# Minibinder design against ribosomal silencing factor RsfS

The starting design was a 66-residue minibinder that lay against RsfS, a protein from the Terrabacteria group, with its second and third helices. All structures and outcomes described here came from computation, not from experiment.

Target sequence: MSNQAKEMAQKIAEWIDEKKGKDIDVLNIENLSTIADYFVLASGTSTTQVQAIADHIEEKAEKFEEFSLLRKEGYREGRWILLDFNEVIVHVFHEEERDFYKLERLWQDAKNINLKRD

Starting binder: SRERLRREIEEFAAEMEALLASGRPMSRREKRRILLRAMAMIIDAKQNGGDEEEIEELITLLKKFQ

Co-folded model of the target and the binder:
Amino acid sequence: MSNQAKEMAQKIAEWIDEKKGKDIDVLNIENLSTIADYFVLASGTSTTQVQAIADHIEEKAEKFEEFSLLRKEGYREGRWILLDFNEVIVHVFHEEERDFYKLERLWQDAKNINLKRD
Amino acid sequence: SRERLRREIEEFAAEMEALLASGRPMSRREKRRILLRAMAMIIDAKQNGGDEEEIEELITLLKKFQ
Repeated sequence: MSNQAKEMAQKIAEWIDEKKGKDIDVLNIENLSTIADYFVLASGTSTTQVQAIADHIEEKAEKFEEFSLLRKEGYREGRWILLDFNEVIVHVFHEEERDFYKLERLWQDAKNINLKRD
Repeated sequence: SRERLRREIEEFAAEMEALLASGRPMSRREKRRILLRAMAMIIDAKQNGGDEEEIEELITLLKKFQ
């Protein structure tokens, strides 16, 4: 179990909460998928808020060497933004587009590390 | 364009199917690259009015690659 990836995911969850992100989930997937060790999921109420959450994550992450943003997808439309930090992948959804249920079924046995859930 | 997006989806889906059918072992790095590309393509298609059936095909393939 990678303690660094867990700490990274927990920091991202806190940064999302600072921007009033909703439905924040931190999922440990290291034994379920090769794509990452953790997913961090969150929702915003508007495309503007979704973009703001992603921006905040990037701004905070720049202060730490372990956070290297490898890939950003979906930012322009602000409906599903993916931020790839290698061991941790962040998904920020517009709440109306939270079609996560189809993808979440792949990781339904994932251990949810519940930092701040509503 | 929709036609270009459709063609890219079809080409990638065929690539994923061929890799699955080959039974060839893939490194973690190769699998990760394919899975992330699939997610990126799903995101792009959902946001640019892609065909919902093709999007579901990509999701199904992504599930098989896990």

On helix 2, the binder's Arg32 formed a salt bridge with target Asp84. Binder Leu35, Leu36 and Met39 gathered around target Ile35, and binder Ile42, Ile43 and Lys46 covered target Trp80. Helix 3 rested on target Lys102, Leu103 and Leu106. Each trial altered the binder and was compared with the incumbent, the best design up to that point.

## Trial 1: Leu36Ala/Gln66Asn

The Leu36Ala/Gln66Asn variant was predicted to bind worse than the start, which remained the incumbent. Binder Leu36 had packed against target Ile35, whereas alanine only grazed the surface. Binder Gln66 had hydrogen-bonded to target Ser33 and Trp107, and asparagine kept neither bond. Both shorter side chains probably lacked the necessary reach.

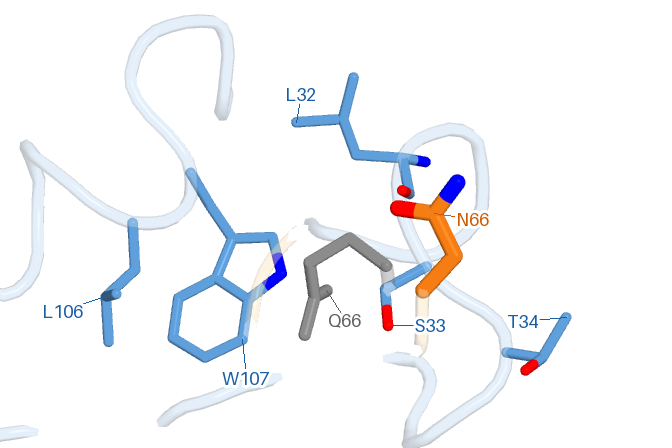
Gln66Asn near target Ser33 and Trp107, with the old side chain gray, the new one orange and target residues blue. Here and below, any dashes link polar atoms that lie close in one sampled model; only those that persist from model to model count as bonds in the text.

## Trial 2: Arg32Asn/Glu56Phe

The outcome of Arg32Asn/Glu56Phe was a large loss of predicted binding. Binder Arg32 had paired with target Asp84 and hydrogen-bonded to the backbone of target Ile35 and Asn86, while binder Glu56 had paired with target Lys102. Neither replacement could form a salt bridge, a plausible cause, although the variant could not be placed reliably on the target.

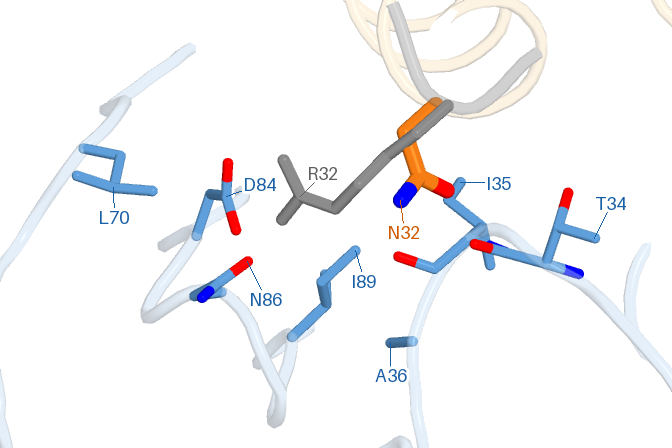
Arg32Asn laid onto the earlier design's pose, near target Ile35, Asp84 and Asn86.

## Trial 3: Ala40Asp/Ile43Leu

For Ala40Asp/Ile43Leu, the computed verdict was a loss. Binder Ala40 had touched target Glu73, and binder Ile43 had packed on target Trp80 and Leu82. The variant's pose was uncertain, but aspartate beside Glu73 might have been repelled, and leucine's different branching might have fitted less well.

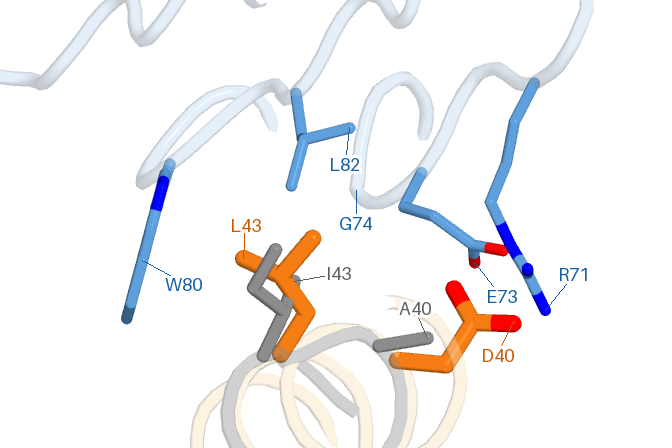
Ala40Asp/Ile43Leu laid onto the earlier design's pose, near target Glu73, Trp80 and Leu82.

## Trial 4: Arg33Glu/Lys46Met

The Arg33Glu/Lys46Met variant was predicted to bind better and became the incumbent. Binder Arg33 had made no lasting contact, whereas glutamate formed a salt bridge with target Arg71. Binder Lys46 had packed only on target Trp80, and methionine also reached target Tyr101 and Leu103. Complementary charge and an uncharged chain on a hydrophobic patch could both have helped.

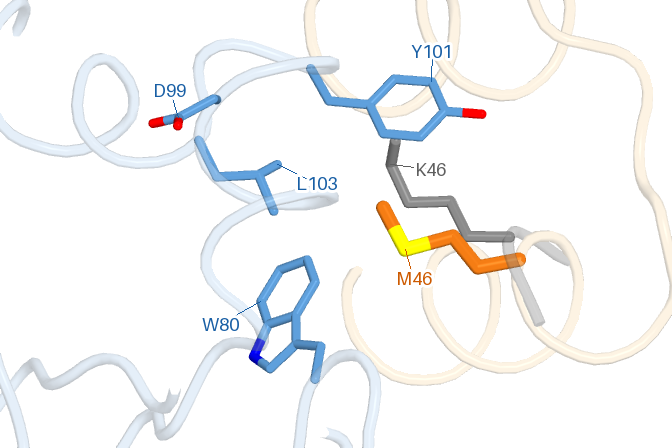
Lys46Met with target Trp80, Tyr101 and Leu103.

## Trial 5: Arg32Leu/Ala40Pro

Arg32Leu/Ala40Pro brought a large loss of predicted binding. The pose shifted, and binder Leu32 only brushed the target, lacking arginine's salt bridge and backbone hydrogen bonds. Binder Arg28 took over the pairing with target Asp84, evidently without making up the loss. Binder Pro40 lost alanine's contact with target Glu73 and, having no backbone NH, may also have distorted helix 2.

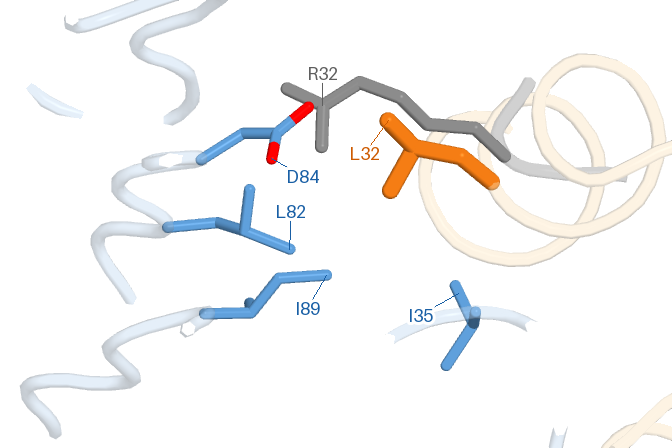
Arg32Leu, with the old binder laid onto the new pose, near target Ile35, Leu82, Asp84 and Ile89.

## Trial 6: Ile43Asp/Glu56Trp

The computed verdict on Ile43Asp/Glu56Trp was a heavy loss. In the incumbent, binder Ile43 had packed on target Glu73, Trp80 and Leu82, and binder Glu56 had touched target Tyr101. No dependable pose emerged for the variant. Burying a carboxylate against hydrophobic residues and beside another acid was probably costly, and the bulky tryptophan may have added to the problem.

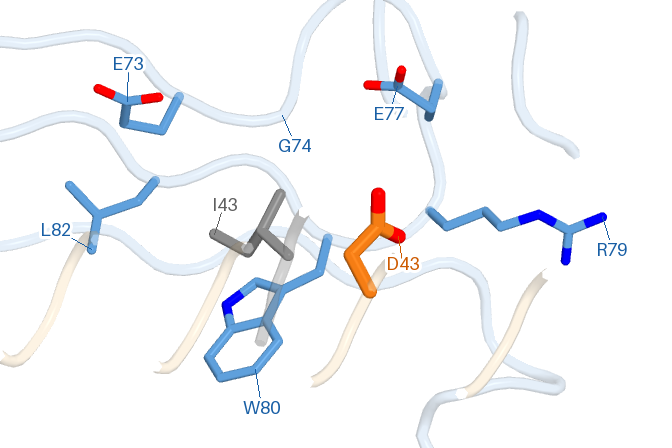
Ile43Asp with target Glu73, Trp80 and Leu82.

## Trial 7: Leu36Lys/Met39Leu

The Leu36Lys/Met39Leu variant was predicted to bind better and replaced the incumbent. Binder Leu36 had only packed, against target Ile35, Arg71 and Leu82. Lysine lay along target Ile35 and Ile89, formed a salt bridge with target Asp84 and hydrogen-bonded to target Asn86. Its long carbon chain and charged tip seemed well suited to this mixed surface.

Binder Arg32 gave up Asp84 and paired with target Asp37 instead, so both acids had a partner. Binder Leu39 kept methionine's packing on target Ile35 and Leu82, though not on Trp80 in this model. Neither change was tested alone.

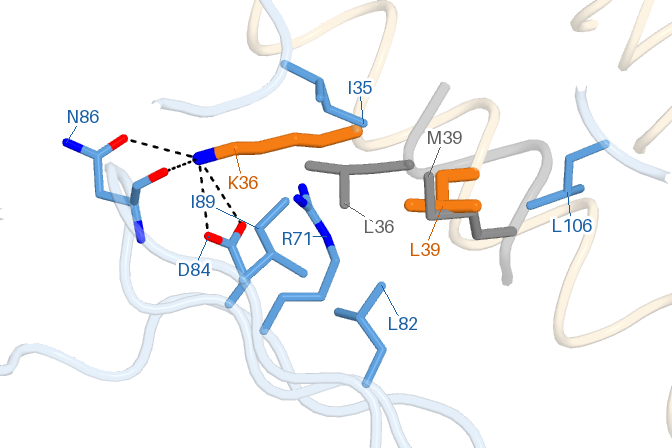
Leu36Lys/Met39Leu with target Ile35, Leu82, Asp84, Asn86 and Ile89.

## Trial 8: Leu35Gln/Ile43Leu

The outcome of Leu35Gln/Ile43Leu was a loss of predicted binding. Binder Leu35 had packed on target Thr34 and Ile35. Glutamine still touched Ile35 and hydrogen-bonded to target Ser33 and Thr34, but binder Gln66 lost its own bond to Ser33. Binder Leu43 kept isoleucine's partners, target Trp80 and Leu82, and added Glu73. The new hydrogen bonds may not have repaid the cost of stripping water from a polar group.

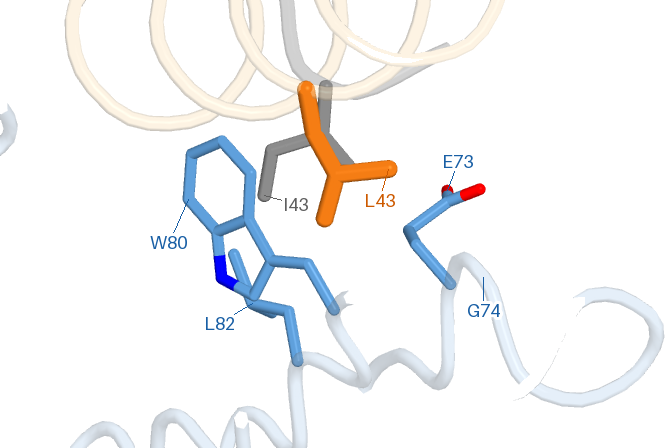
Ile43Leu with target Glu73, Trp80 and Leu82.

## Trial 9: Lys31Arg/Leu35Ile

For Lys31Arg/Leu35Ile, the computed verdict was a loss. Binder Arg31 touched target Thr34 as lysine had. Isoleucine at binder position 35 retained target Ile35 but lost Thr34, and binder Arg32 lost its salt bridge to target Asp37. Together with the glutamine variant, this suggested that leucine's shape mattered as well as its hydrophobicity.

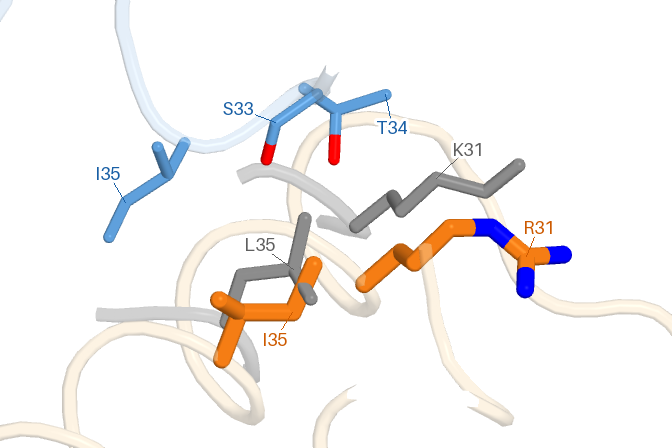
Lys31Arg/Leu35Ile with target Ser33, Thr34 and Ile35.

## Trial 10: Ala40Ile/Thr60Asp

The Ala40Ile/Thr60Asp variant was predicted to bind about the same, and the incumbent stayed. Binder Ile40 kept alanine's contact with target Glu73 and added Arg71, while binder position 60 made no steady contact before or after. Position 40 apparently had room for a larger nonpolar residue, with little to gain from it.

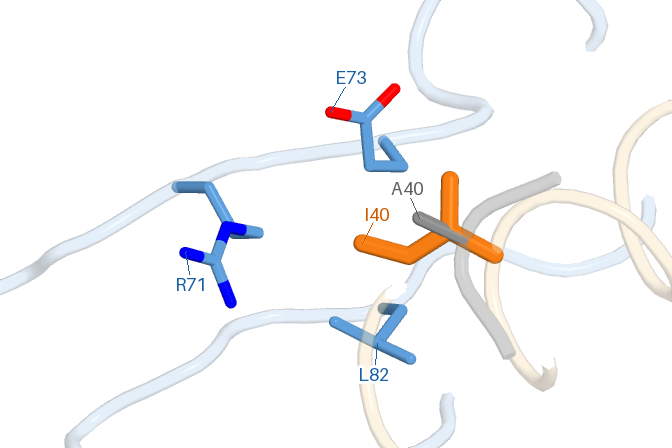
Ala40Ile with target Arg71, Glu73 and Leu82.

## Trial 11: Asp44His/Gln47Glu

Asp44His/Gln47Glu brought a gain in predicted binding and became the incumbent. Binder Gln47 had packed on target Glu77, Arg79 and Trp80 and hydrogen-bonded to the Trp80 backbone. Glutamate instead settled against target Gly74, Arg76 and Glu77, hydrogen-bonding to the backbone of the latter two, and binder Asn48 gained a bond to Arg76. Backbone NH groups and nearby arginines plausibly suited a carboxylate.

Binder Asp44 had made no steady contact, and histidine only skimmed target Glu73, though removing a negative charge near that acid may also have helped.

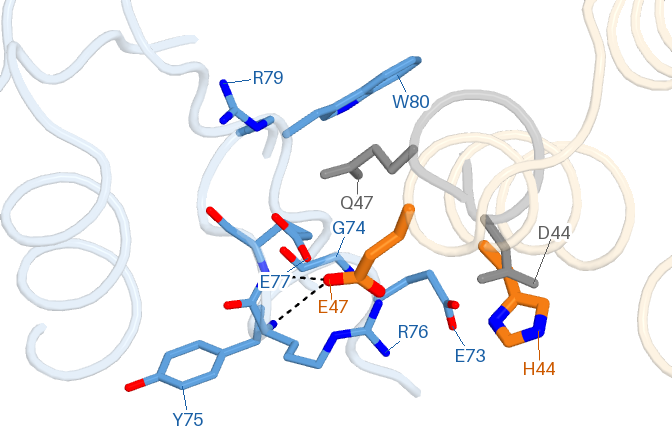
Asp44His/Gln47Glu with target Glu73, Gly74, Arg76 and Glu77.

## Trial 12: Arg32Tyr/Glu56Ser

The computed verdict on Arg32Tyr/Glu56Ser was a heavy loss. Binder Arg32 had bonded to the backbone of target Thr34 and paired with target Asp37, while binder Glu56 had by then paired with target Arg105. The variant had no trustworthy pose. As in trial 2, removing both charges was the likely cause, with their shares unknown.

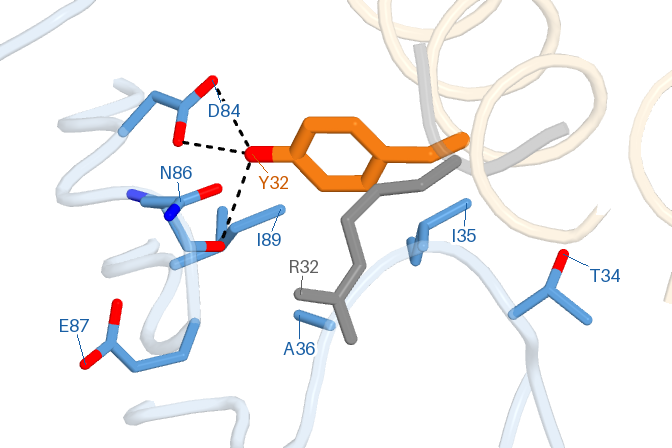
Arg32Tyr with target Thr34, Ile35, Asp84 and Asn86.

## Trial 13: Glu47Met/Leu62Phe

The Glu47Met/Leu62Phe variant was predicted to bind worse. Binder Met47 packed on target Glu77 and Arg79 without glutamate's hydrogen bonds, and binder Asn48 lost its bond to target Arg76. Binder Phe62 kept leucine's contacts with target Leu106 and Trp107 and added Ile35. The lost polar contacts seemed the likelier cause, although a poor fit of the ring could not be excluded.

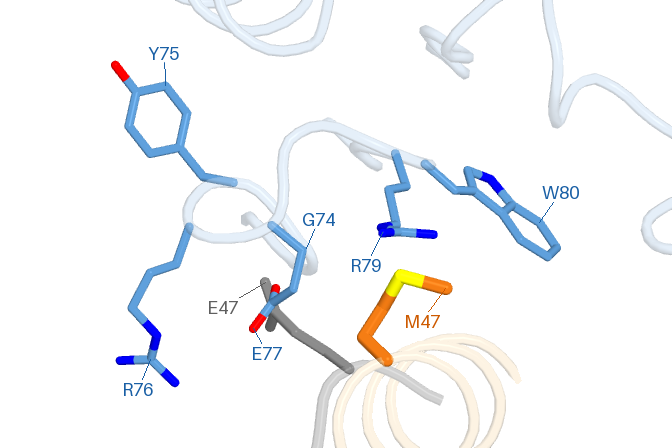
Glu47Met with target Arg76, Glu77 and Arg79.

## Trial 14: Lys31His/Arg32Val

The outcome of Lys31His/Arg32Val was a large loss of predicted binding. Binder His31 added a hydrogen bond to target Thr34, which lysine had only packed against. Binder Val32 also touched Thr34 but lost arginine's backbone bond and its salt bridge to target Asp37, and the pose moved. The repeated pattern suggested that Arg32 helped hold the binder in position.

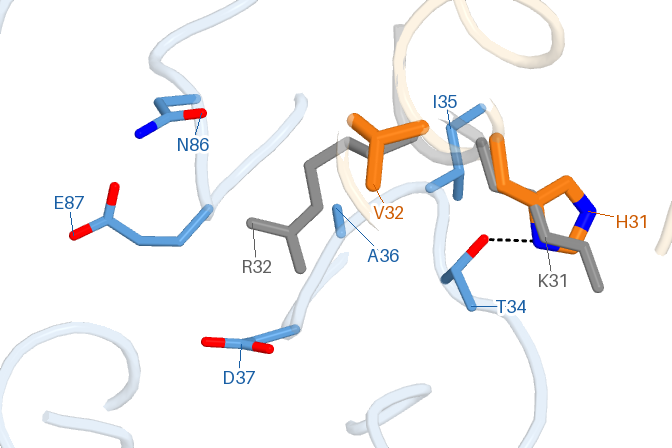
Lys31His/Arg32Val with target Thr34, Ile35 and Asp37.

## Trial 15: Asn48Lys/Glu56Tyr

For Asn48Lys/Glu56Tyr, the computed verdict was a loss. Binder Asn48 had hydrogen-bonded to target Arg76, and binder Glu56 had paired with target Arg105. Neither replacement held a contact, and binder Glu47 lost its bonds to the backbone of target Arg76 and Glu77. Lysine may have been repelled by Arg76, while tyrosine offered Arg105 no opposite charge.

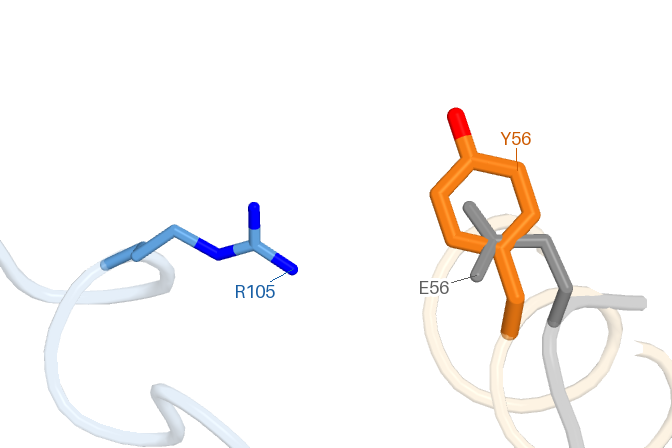
Glu56Tyr with target Arg105.

## Trial 16: Met46Phe/Glu47Asp

The Met46Phe/Glu47Asp variant was predicted to bind about the same, so the incumbent was kept. Binder Phe46 retained methionine's packing on target Trp80 but not on Lys102. Binder Asp47 lost glutamate's backbone bonds and formed a salt bridge with target Arg79, which may have compensated. Either acid seemed able to find a partner here.

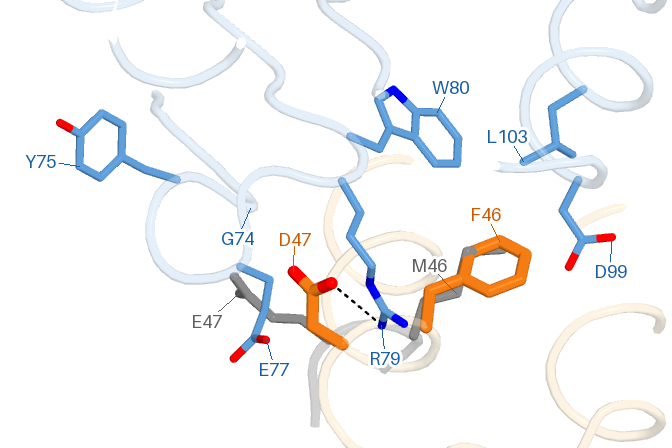
Met46Phe/Glu47Asp with target Glu77, Arg79 and Trp80.

## The final design

The best design came from trial 11 and carried Arg33Glu/Leu36Lys/Met39Leu/Asp44His/Lys46Met/Gln47Glu. It was predicted to bind far better than the start, and its interface was modelled with confidence.

Final binder: SRERLRREIEEFAAEMEALLASGRPMSRREKREILKRALAMIIHAMENGGDEEEIEELITLLKKFQ

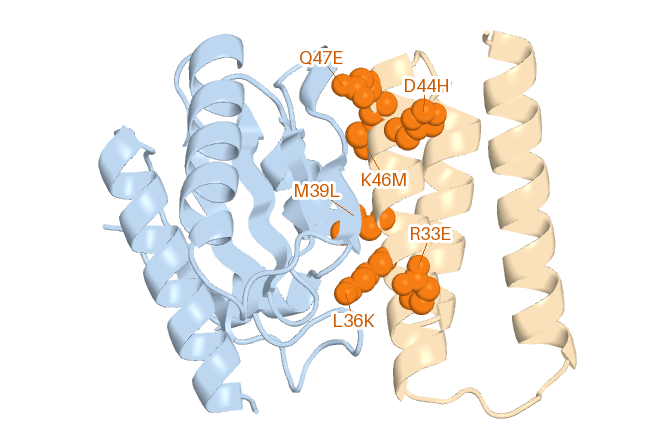
The final complex, with the target pale blue, the binder pale orange and side chains that differ from the start as orange spheres.

## What RsfS wants from a binder

The predictions favored a hydrophobic center along helix 2, with binder Leu35, Leu39, Ile43 and Met46 covering target Ile35, Leu82 and Trp80. Phenylalanine appeared tolerable at 46. On helix 3, binder Ile59 and Leu62 packed on target Leu106, and the terminal Gln66 bonded to target Ser33 and Trp107.

Around that center, the predictions favored matched charges. Binder Arg32 and Lys36 served target Asp37 and Asp84, while binder Glu33 and Glu56 faced target Arg71 and Arg105. An acid at binder position 47, with Asn48 beside it, suited the region from target Arg76 to Arg79.

The clearest thing to avoid was replacing binder Arg32, since every such variant was predicted to bind far worse. All variants that replaced Glu56 or Ile43 also lost ground, as did those with glutamine or isoleucine at 35, aspartate or proline at 40, or shorter residues at 36 and 66. Because changes always came in pairs, these preferences remained inferences, firmest where several variants agreed.